# Designing a nanobody against a putative quinol monooxygenase

The target is a putative quinol monooxygenase from Microbacteriaceae.

Target sequence: MNDDPVAAGQAPVDLIARIRAGRGHEESVAGLLAEYGQHVSRSPGTLRFEVYRDADDSSRFVVLERYADQAAFEHHLADPANAEFNGAIAGMVTGASELQFLRS

Starting nanobody, numbered sequentially along the chain: QVQLQESGGGLVQAGGSLRLSCKASGITVSSYLMTWYRQAPGKERELVALIYPNGSIQTVDSVKGRFTISRDNVQNTVYLEMNNLKPEDTAVYYCNARSSDTLASYWGQGTQVTVSS

In silico complex, binder last:
Amino acid sequence: MNDDPVAAGQAPVDLIARIRAGRGHEESVAGLLAEYGQHVSRSPGTLRFEVYRDADDSSRFVVLERYADQAAFEHHLADPANAEFNGAIAGMVTGASELQFLRS
Amino acid sequence: QVQLQESGGGLVQAGGSLRLSCKASGITVSSYLMTWYRQAPGKERELVALIYPNGSIQTVDSVKGRFTISRDNVQNTVYLEMNNLKPEDTAVYYCNARSSDTLASYWGQGTQVTVSS
Repeated sequence: MNDDPVAAGQAPVDLIARIRAGRGHEESVAGLLAEYGQHVSRSPGTLRFEVYRDADDSSRFVVLERYADQAAFEHHLADPANAEFNGAIAGMVTGASELQFLRS
Repeated sequence: QVQLQESGGGLVQAGGSLRLSCKASGITVSSYLMTWYRQAPGKERELVALIYPNGSIQTVDSVKGRFTISRDNVQNTVYLEMNNLKPEDTAVYYCNARSSDTLASYWGQGTQVTVSS
């Protein structure tokens, strides 16, 4: 592997992930998210992984995520469970999941 | 051995378009998590878009509808199509390849994108 050209930041990483279940897949997506969230939460670098549904639209999910630092977030992205989860829900959702990074 | 080479950056007017390329050698792009990051002066690097080995993608909200990540497995290249560019998109754009099973990570050298108002 080559050297990282830019050092990763040390500040916690906060983001929102948004997922929209296709019609008829709402409960399946909810179940897969809950199971996946338990796995993600076991990683020491994961400080928050909380799944919510939109109060007005049960097909829309919001995940509040916090990682200890940029390296922890990148480790999460590389976890095989992440690719497996995104593959499992691909036929059950509309569009790609969307990420919104936050600052306090 | 492993090399990622970004290209396609440059100076463009606000509202314009560019397509970035990340040509890989020594790895097969369809077997790696391929990610575009960017870093503006004085800021931390930030995720822009990624594509998983299985073809699923994720994008950040700030570029939704304007940027599209894609992959050409024959050319062993990952693309970032950037439309409706804004001065806020000015940054060095980096390609990253990360193996899910070995945790190996490879970076390109970056390509500069400058969007003038």

Every structure and binding outcome here is predicted by computation, not measured.

## 1. Y52W/S105H/Y106F

Problem: How does Y52W/S105H/Y106F compare with the reference, the best design so far, initially the starting nanobody?

Solution: Predicted binding is reduced, and the candidate has no reliable pose. In the reference, CDR2's Tyr52 hydrogen-bonds to target Asn82 and rests against Ala83 and Asn86, while CDR3's Ser105 and Tyr106 meet the target's N-terminus. Tryptophan may fit poorly, but no mutation is tested alone.

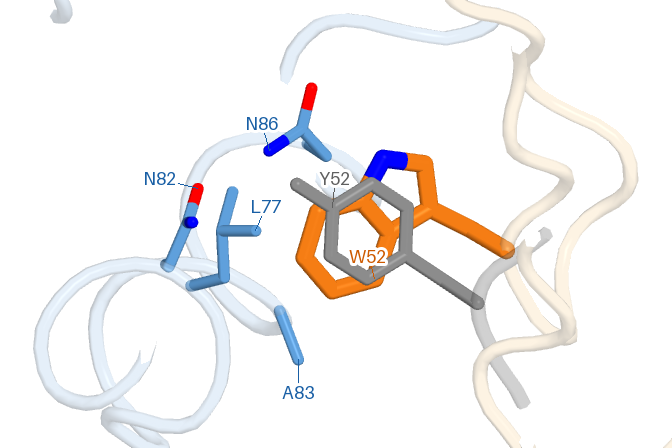
Y52W, with the old side chain gray, the new one orange, and target Leu77, Asn82, Ala83 and Asn86 blue. Throughout, dashed lines are the polar contacts of just the one model drawn; some don't hold up in repeat predictions, and the text doesn't count them.

## 2. Y52F/A104G

Problem: What follows from Y52F in CDR2 with A104G in CDR3?

Solution: The pair is predicted to be severely damaging, leaving the pose uncertain. Phenylalanine lacks the hydroxyl that lets Tyr52 bond to target Asn82. Binder Ala104 only grazes target Met1, so position 52 is the likelier cause, although glycine could loosen CDR3.

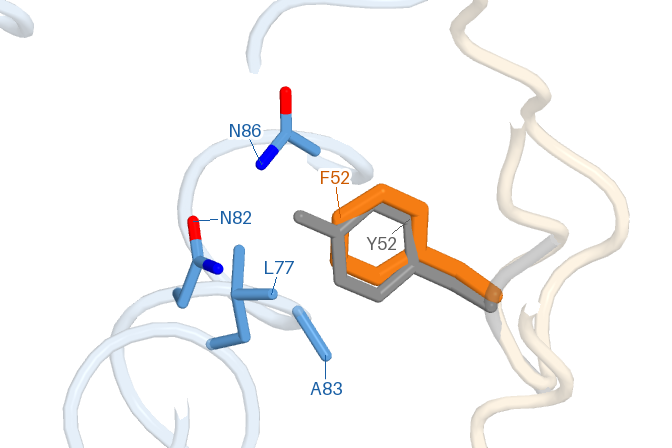
Y52F, overlaid on the reference pose, beside target Asn82, Ala83 and Asn86.

## 3. S56N

Problem: Does the CDR2 mutation S56N help?

Solution: It is computed to be unfavorable. Ser56 brushes target Asn86, Gly87 and Ala90, whereas asparagine brushes only Asn86. A larger polar group may sit awkwardly against this helix, though such faint contacts explain little.

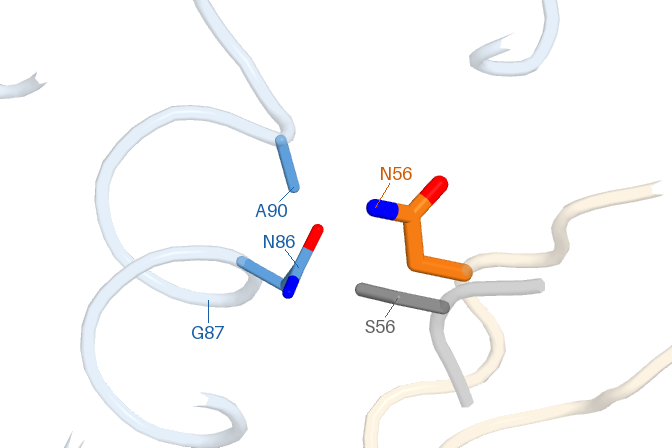
S56N near target Asn86, Gly87 and Ala90.

## 4. S100E

Problem: What does a negative charge do in CDR3, through S100E?

Solution: Predicted binding is essentially unchanged, and the reference stays. Like serine, glutamate skims target Ala78 and Pro80, adding only a light touch on Ala83. None of these offers its charge a partner.

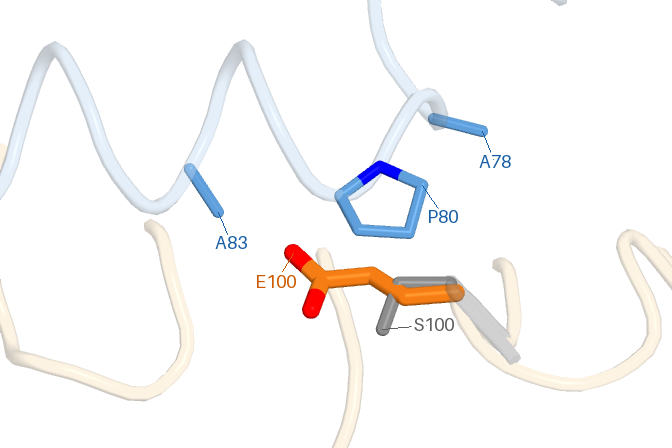
S100E near target Ala78, Pro80 and Ala83.

## 5. N54G

Problem: What happens when N54G removes a CDR2 side chain?

Solution: The modelled interface improves, and this candidate becomes the reference. Asn54 only grazes target Ala83, Asn86 and Gly87, and glycine makes no lasting contact. Contacts do not explain the gain; glycine may ease the turn of the loop.

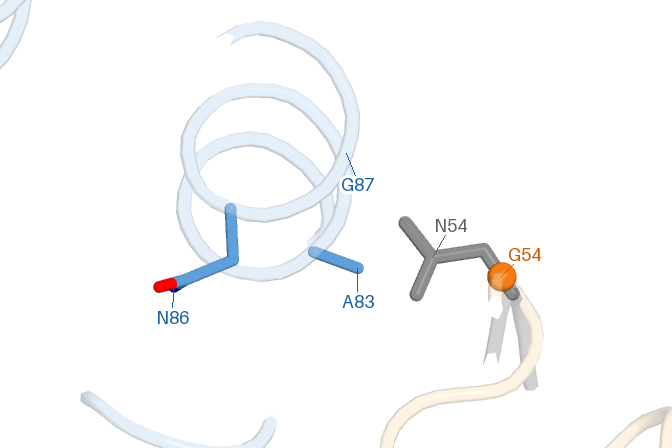
N54G opposite target Ala83, Asn86 and Gly87.

## 6. L33F

Problem: How does an aromatic ring fare in CDR1, with L33F?

Solution: It is predicted to weaken binding greatly. Both side chains lie against target Leu77, but the binder's framework Leu47 loses its contact with target Phe73. The bulkier ring may disturb the neighboring hydrophobic fit.

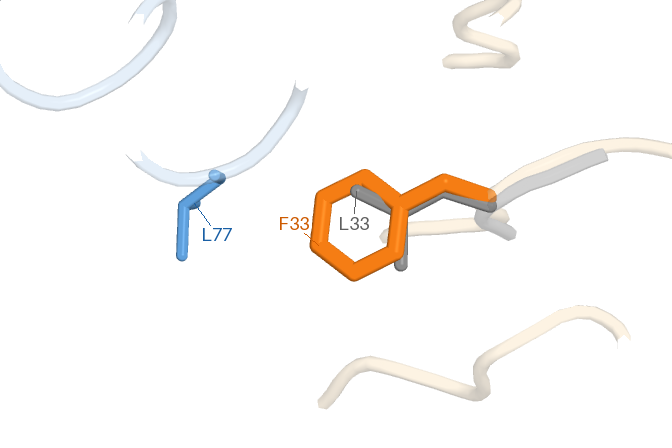
L33F beside target Leu77.

## 7. S56D

Problem: Does aspartate suit CDR2, in S56D?

Solution: The modelled interface deteriorates. In the current reference, Ser56 contacts target Asn86 and hydrogen-bonds to its backbone. Aspartate bonds to the Gly87 backbone instead, and binder Tyr37 gains a bond to target Glu74. These gains may not repay the cost of placing a charge against an uncharged surface.

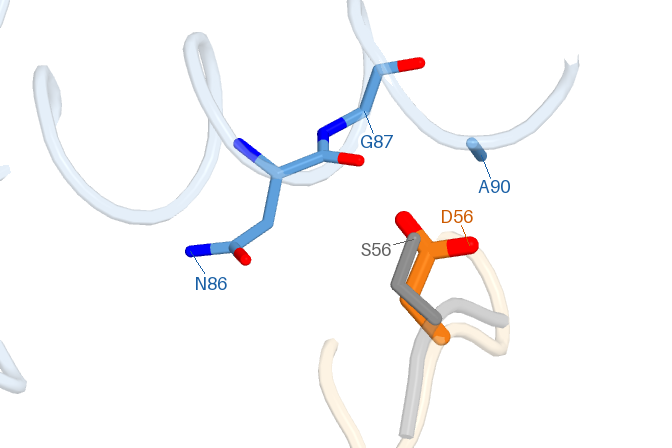
S56D near target Asn86, Gly87 and Ala90.

## 8. S56P/I57P/L103K

Problem: What do two CDR2 prolines and a CDR3 lysine bring in S56P/I57P/L103K?

Solution: The combination is predicted to be advantageous and becomes the reference. Pro56 gives up serine's hydrogen bond but nestles against target Asn86, Ala90 and Val93. Pro57 retains isoleucine's contact with target Ala96 and its backbone bond to Ser97. Lys103 skims the target around Ala78, more widely than leucine does.

Elsewhere, binder Tyr52 trades a bond to target Asn86 for one to the Leu77 backbone, and binder Leu50 leaves target Leu77. Nonpolar packing and a stiffer loop plausibly help, but the credit cannot be divided.

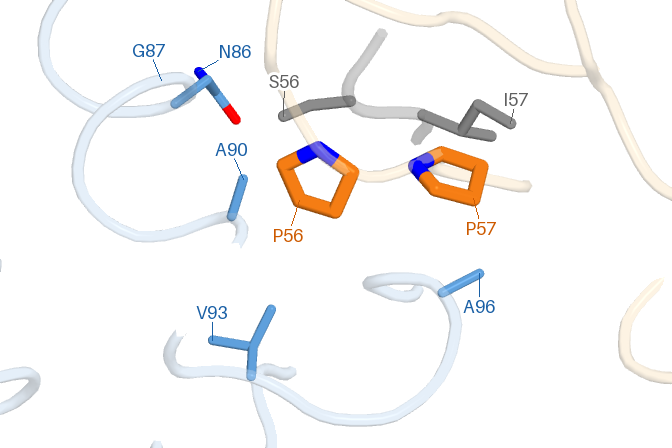
S56P/I57P with target Asn86, Ala90, Val93 and Ala96.

## 9. Y52Q/S100N

Problem: How do two amides perform, in Y52Q/S100N?

Solution: Predicted binding is improved, making this the reference. Gln52 preserves tyrosine's hydrogen bonds to target Asn82 and the Leu77 backbone, and its packing on Ala83 and Asn86, so the ring appears dispensable. Asn100 leans on target Ala78, where serine leans on Pro80. Binder Leu50 regains target Leu77 and binder Lys103 settles on Ala78, while binder Pro57 loses Ala96. Either mutation could be responsible.

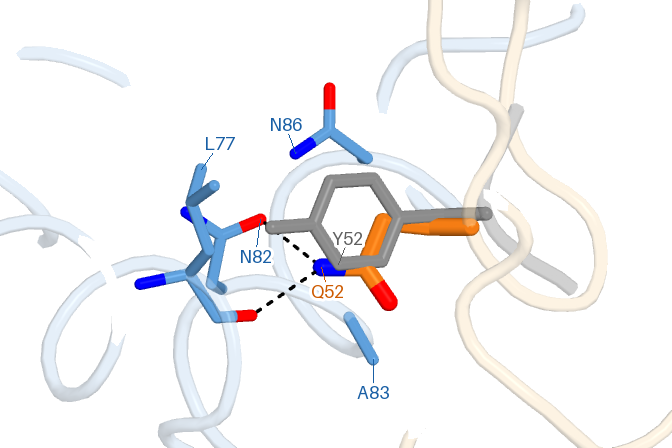
Y52Q with target Leu77, Asn82, Ala83 and Asn86.

## 10. N100Y

Problem: What is the effect of N100Y in CDR3?

Solution: It is computed to be unfavorable. Tyrosine keeps the contact with target Ala78 and adds Asp79 and Ala83, but binder Gln52 loses its bond to the target Leu77 backbone. The ring may gain surface at the expense of that neighboring bond.

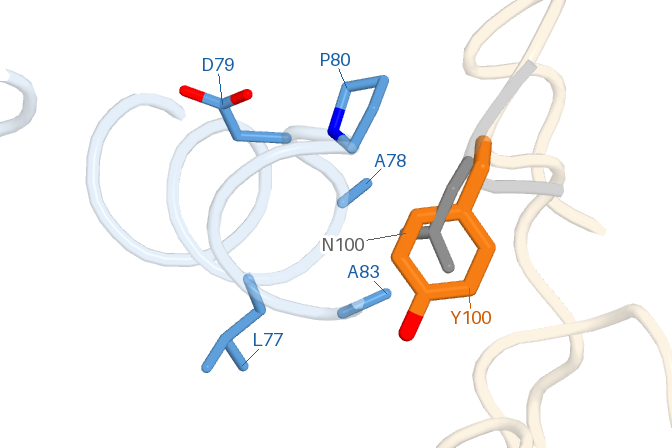
N100Y with target Leu77, Ala78, Asp79 and Ala83.

## 11. S105A

Problem: Does removing a CDR3 hydroxyl with S105A matter?

Solution: The mutation is predicted to be tolerated, with no real gain, so it is not kept. Serine and alanine both just brush target Asn2, suggesting the hydroxyl contributes little.

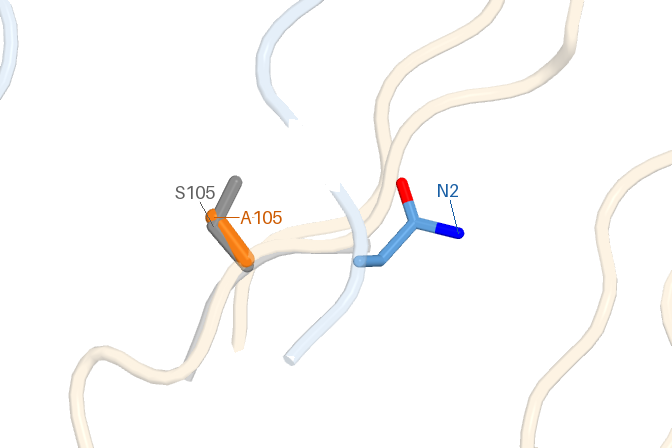
S105A near target Asn2.

## 12. R98L/N100K/S105D

Problem: What comes of rearranging CDR3's charges with R98L/N100K/S105D?

Solution: Predicted binding is sharply reduced. Leu98 gives up arginine's salt bridge to target Glu74, both it and Lys100 only graze target Ala78, and Asp105 makes no stable contact. Binder Pro57 regains target Ala96, but framework Gln39 and Arg45 lose their hold on target Val6, and Arg45 its salt bridge to Asp4. This candidate alone cannot show which change matters.

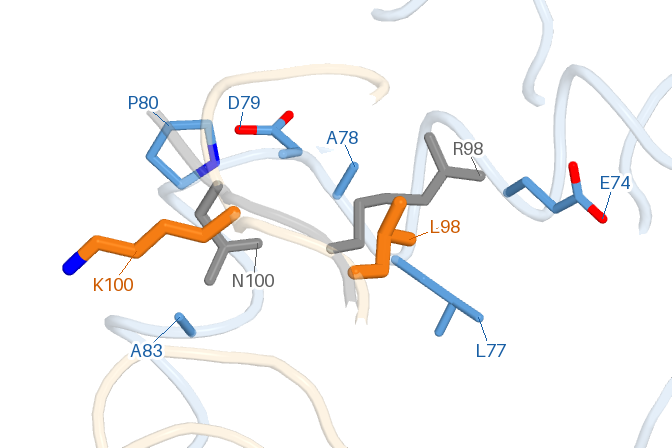
N100K and R98L with target Glu74, Ala78, Asp79 and Pro80.

## 13. Q58M/N100G/S105N

Problem: How does Q58M in CDR2 combine with N100G/S105N in CDR3?

Solution: The modelled interface deteriorates badly. Met58 lies against target Ser97 and Leu99 but loses glutamine's hydrogen bond to Asn86. Gly100 swaps packing on target Ala78 for a backbone bond, and Asn105 still only brushes Asn2. Despite some gains elsewhere, binder Pro56 leaves target Val93 and binder Pro57 loses its backbone bond to Ser97. Loosened CDR2 contacts may explain the decline, though no mutation is isolated.

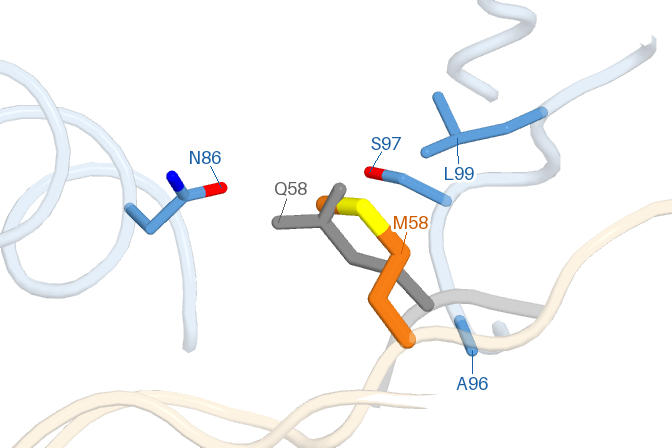
Q58M with target Asn86, Ser97 and Leu99.

## 14. R98L

Problem: What does R98L do by itself?

Solution: It is predicted to strengthen binding and joins the reference. Leucine forfeits the salt bridge to target Glu74 but stays against Ala78, while binder Pro57 regains target Ala96 and binder Asn100 reaches Ala83. A nonpolar side chain may let CDR3 sit better on the helix.

The framework contacts with target Asp4 and Val6 vanish as in candidate 12, so they seem expendable. That earlier decline points to N100K, S105D or their combination with R98L.

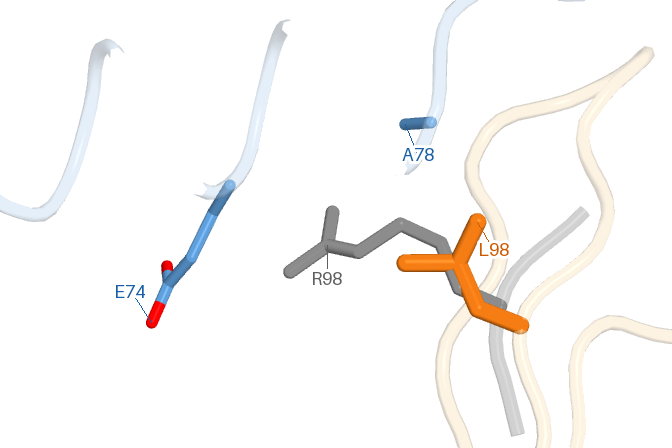
R98L with target Glu74 and Ala78.

## 15. L50Q/G55E/L98I

Problem: How does L50Q/G55E/L98I, spanning CDR2 and CDR3, fare?

Solution: It is predicted to be very damaging, and no dependable pose emerges. In the reference, Leu50 rests on target Leu77, Leu98 rests on Ala78, and Gly55 lies close to Gly87 and Ala90. Polarity at 50, a charged side chain at 55 or altered branching at 98 could each spoil the fit.

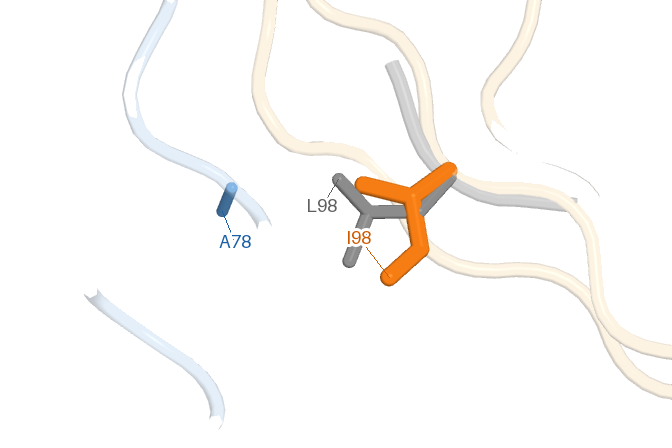
L98I, overlaid on the reference pose, beside target Ala78.

## 16. Q52S/P56S/P57M

Problem: What results from reworking CDR2 with Q52S/P56S/P57M?

Solution: The set is computed to be highly unfavorable, with an unresolved pose. Serine is probably too short to reproduce Gln52's bonds to target Leu77 and Asn82. Replacing both prolines may also relax the loop that meets target Ala90, Val93 and Ala96. These effects cannot be separated.

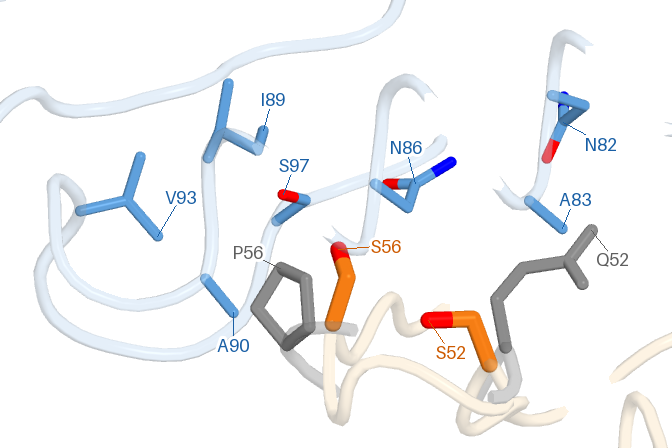
P56S and Q52S, overlaid on the reference pose, near target Asn82, Asn86, Ala90 and Val93.

## 17. L33R

Problem: Does a positive charge suit CDR1, through L33R?

Solution: Predicted binding is reduced. Arginine exchanges packing on target Leu77 for a salt bridge to Glu74, and binder Asp61 gains one to target Arg18. However, binder Leu50 and Asn100 lose their packing and backbone bond, respectively, at target Leu77, and binder Gln52 stops packing on Asn82. Covering Leu77 seems worth more than the charge pairs.

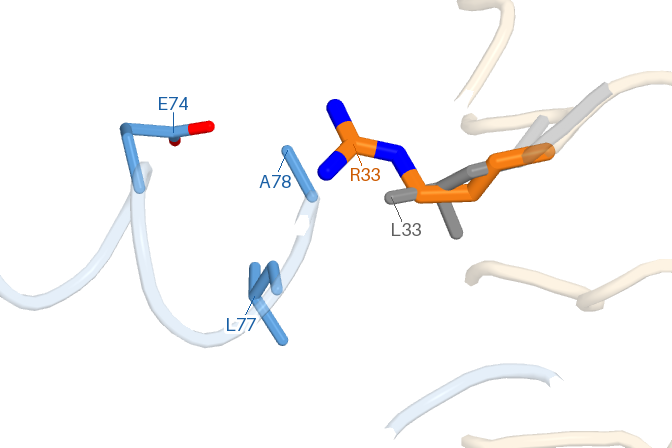
L33R with target Glu74, Leu77 and Ala78.

## 18. P57L/N100I

Problem: What do the aliphatic mutations P57L/N100I accomplish?

Solution: They are predicted to weaken binding substantially, and the pose shifts. Leu57 only skims target Ala96 and Ser97, losing the backbone bond. Ile100 touches target Ala78 and Pro80 but cannot replace the bonds Asn100 makes in this reference to the Leu77 and Ala78 backbones. Binder Gln52 also loses its bond to target Leu77, and restored framework contacts with target Asp4 and Val6 do not compensate. Either mutation may drive the loss.

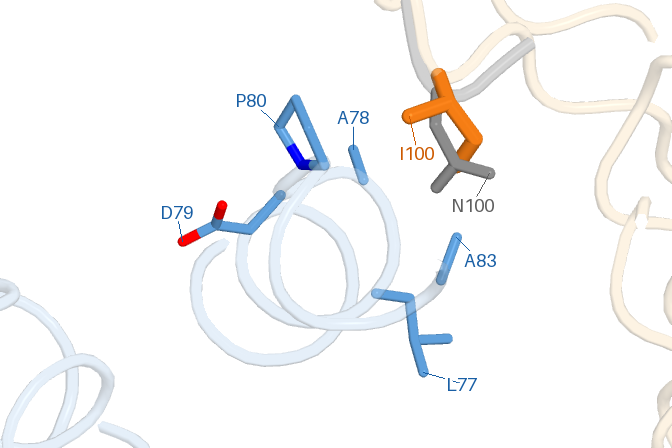
N100I with target Leu77, Ala78, Pro80 and Ala83.

## What this target wants

Candidate 14 is the best overall, carrying Y52Q/N54G/S56P/I57P/R98L/S100N/L103K. Its modelled interface is confident and far better than the starting one.

Final sequence: QVQLQESGGGLVQAGGSLRLSCKASGITVSSYLMTWYRQAPGKERELVALIQPGGPPQTVDSVKGRFTISRDNVQNTVYLEMNNLKPEDTAVYYCNALSNDTKASYWGQGTQVTVSS

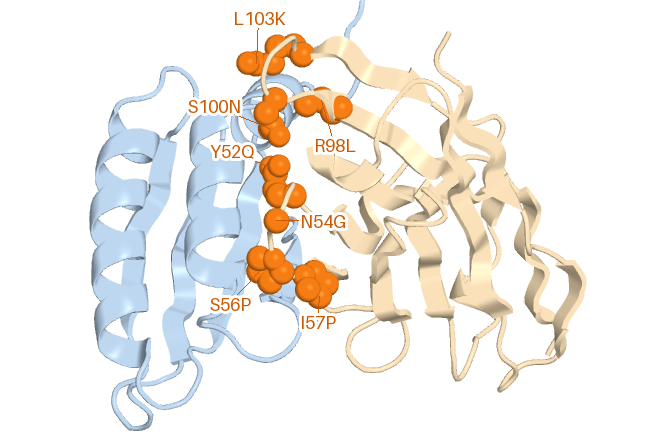
The final complex, with the target pale blue, the binder pale orange and the mutated side chains as orange spheres.

The predictions favor fitted aliphatic side chains on the target's helical surface: binder Leu33 and Leu50 on Leu77, and binder Leu98 on Ala78. Beside them, they favor hydrogen-bonding groups of suitable reach, with binder Gln52 and Asn100 engaging the target backbone at Leu77 and Ala78, and binder Gln52 and Gln58 engaging target Asn82 and Asn86.

In CDR2 they favor Gly54 and a compact, nonpolar Pro56 against target Ala90 and Val93, though the prolines are only ever introduced together. Binder Pro57, Thr59 and Asp61 pair through their backbones with the target strand at Ser97 and Leu99. Framework Leu47 and Val60 cover target Phe101, and framework Lys64 pairs with target Glu98, although these framework positions are untested.

The predictions disfavor phenylalanine or arginine at binder position 33, asparagine or aspartate at 56, and tyrosine at 100. They give no reason to pursue salt bridges to target Glu74 or contacts with its N-terminal tail at the expense of the fit around target Leu77.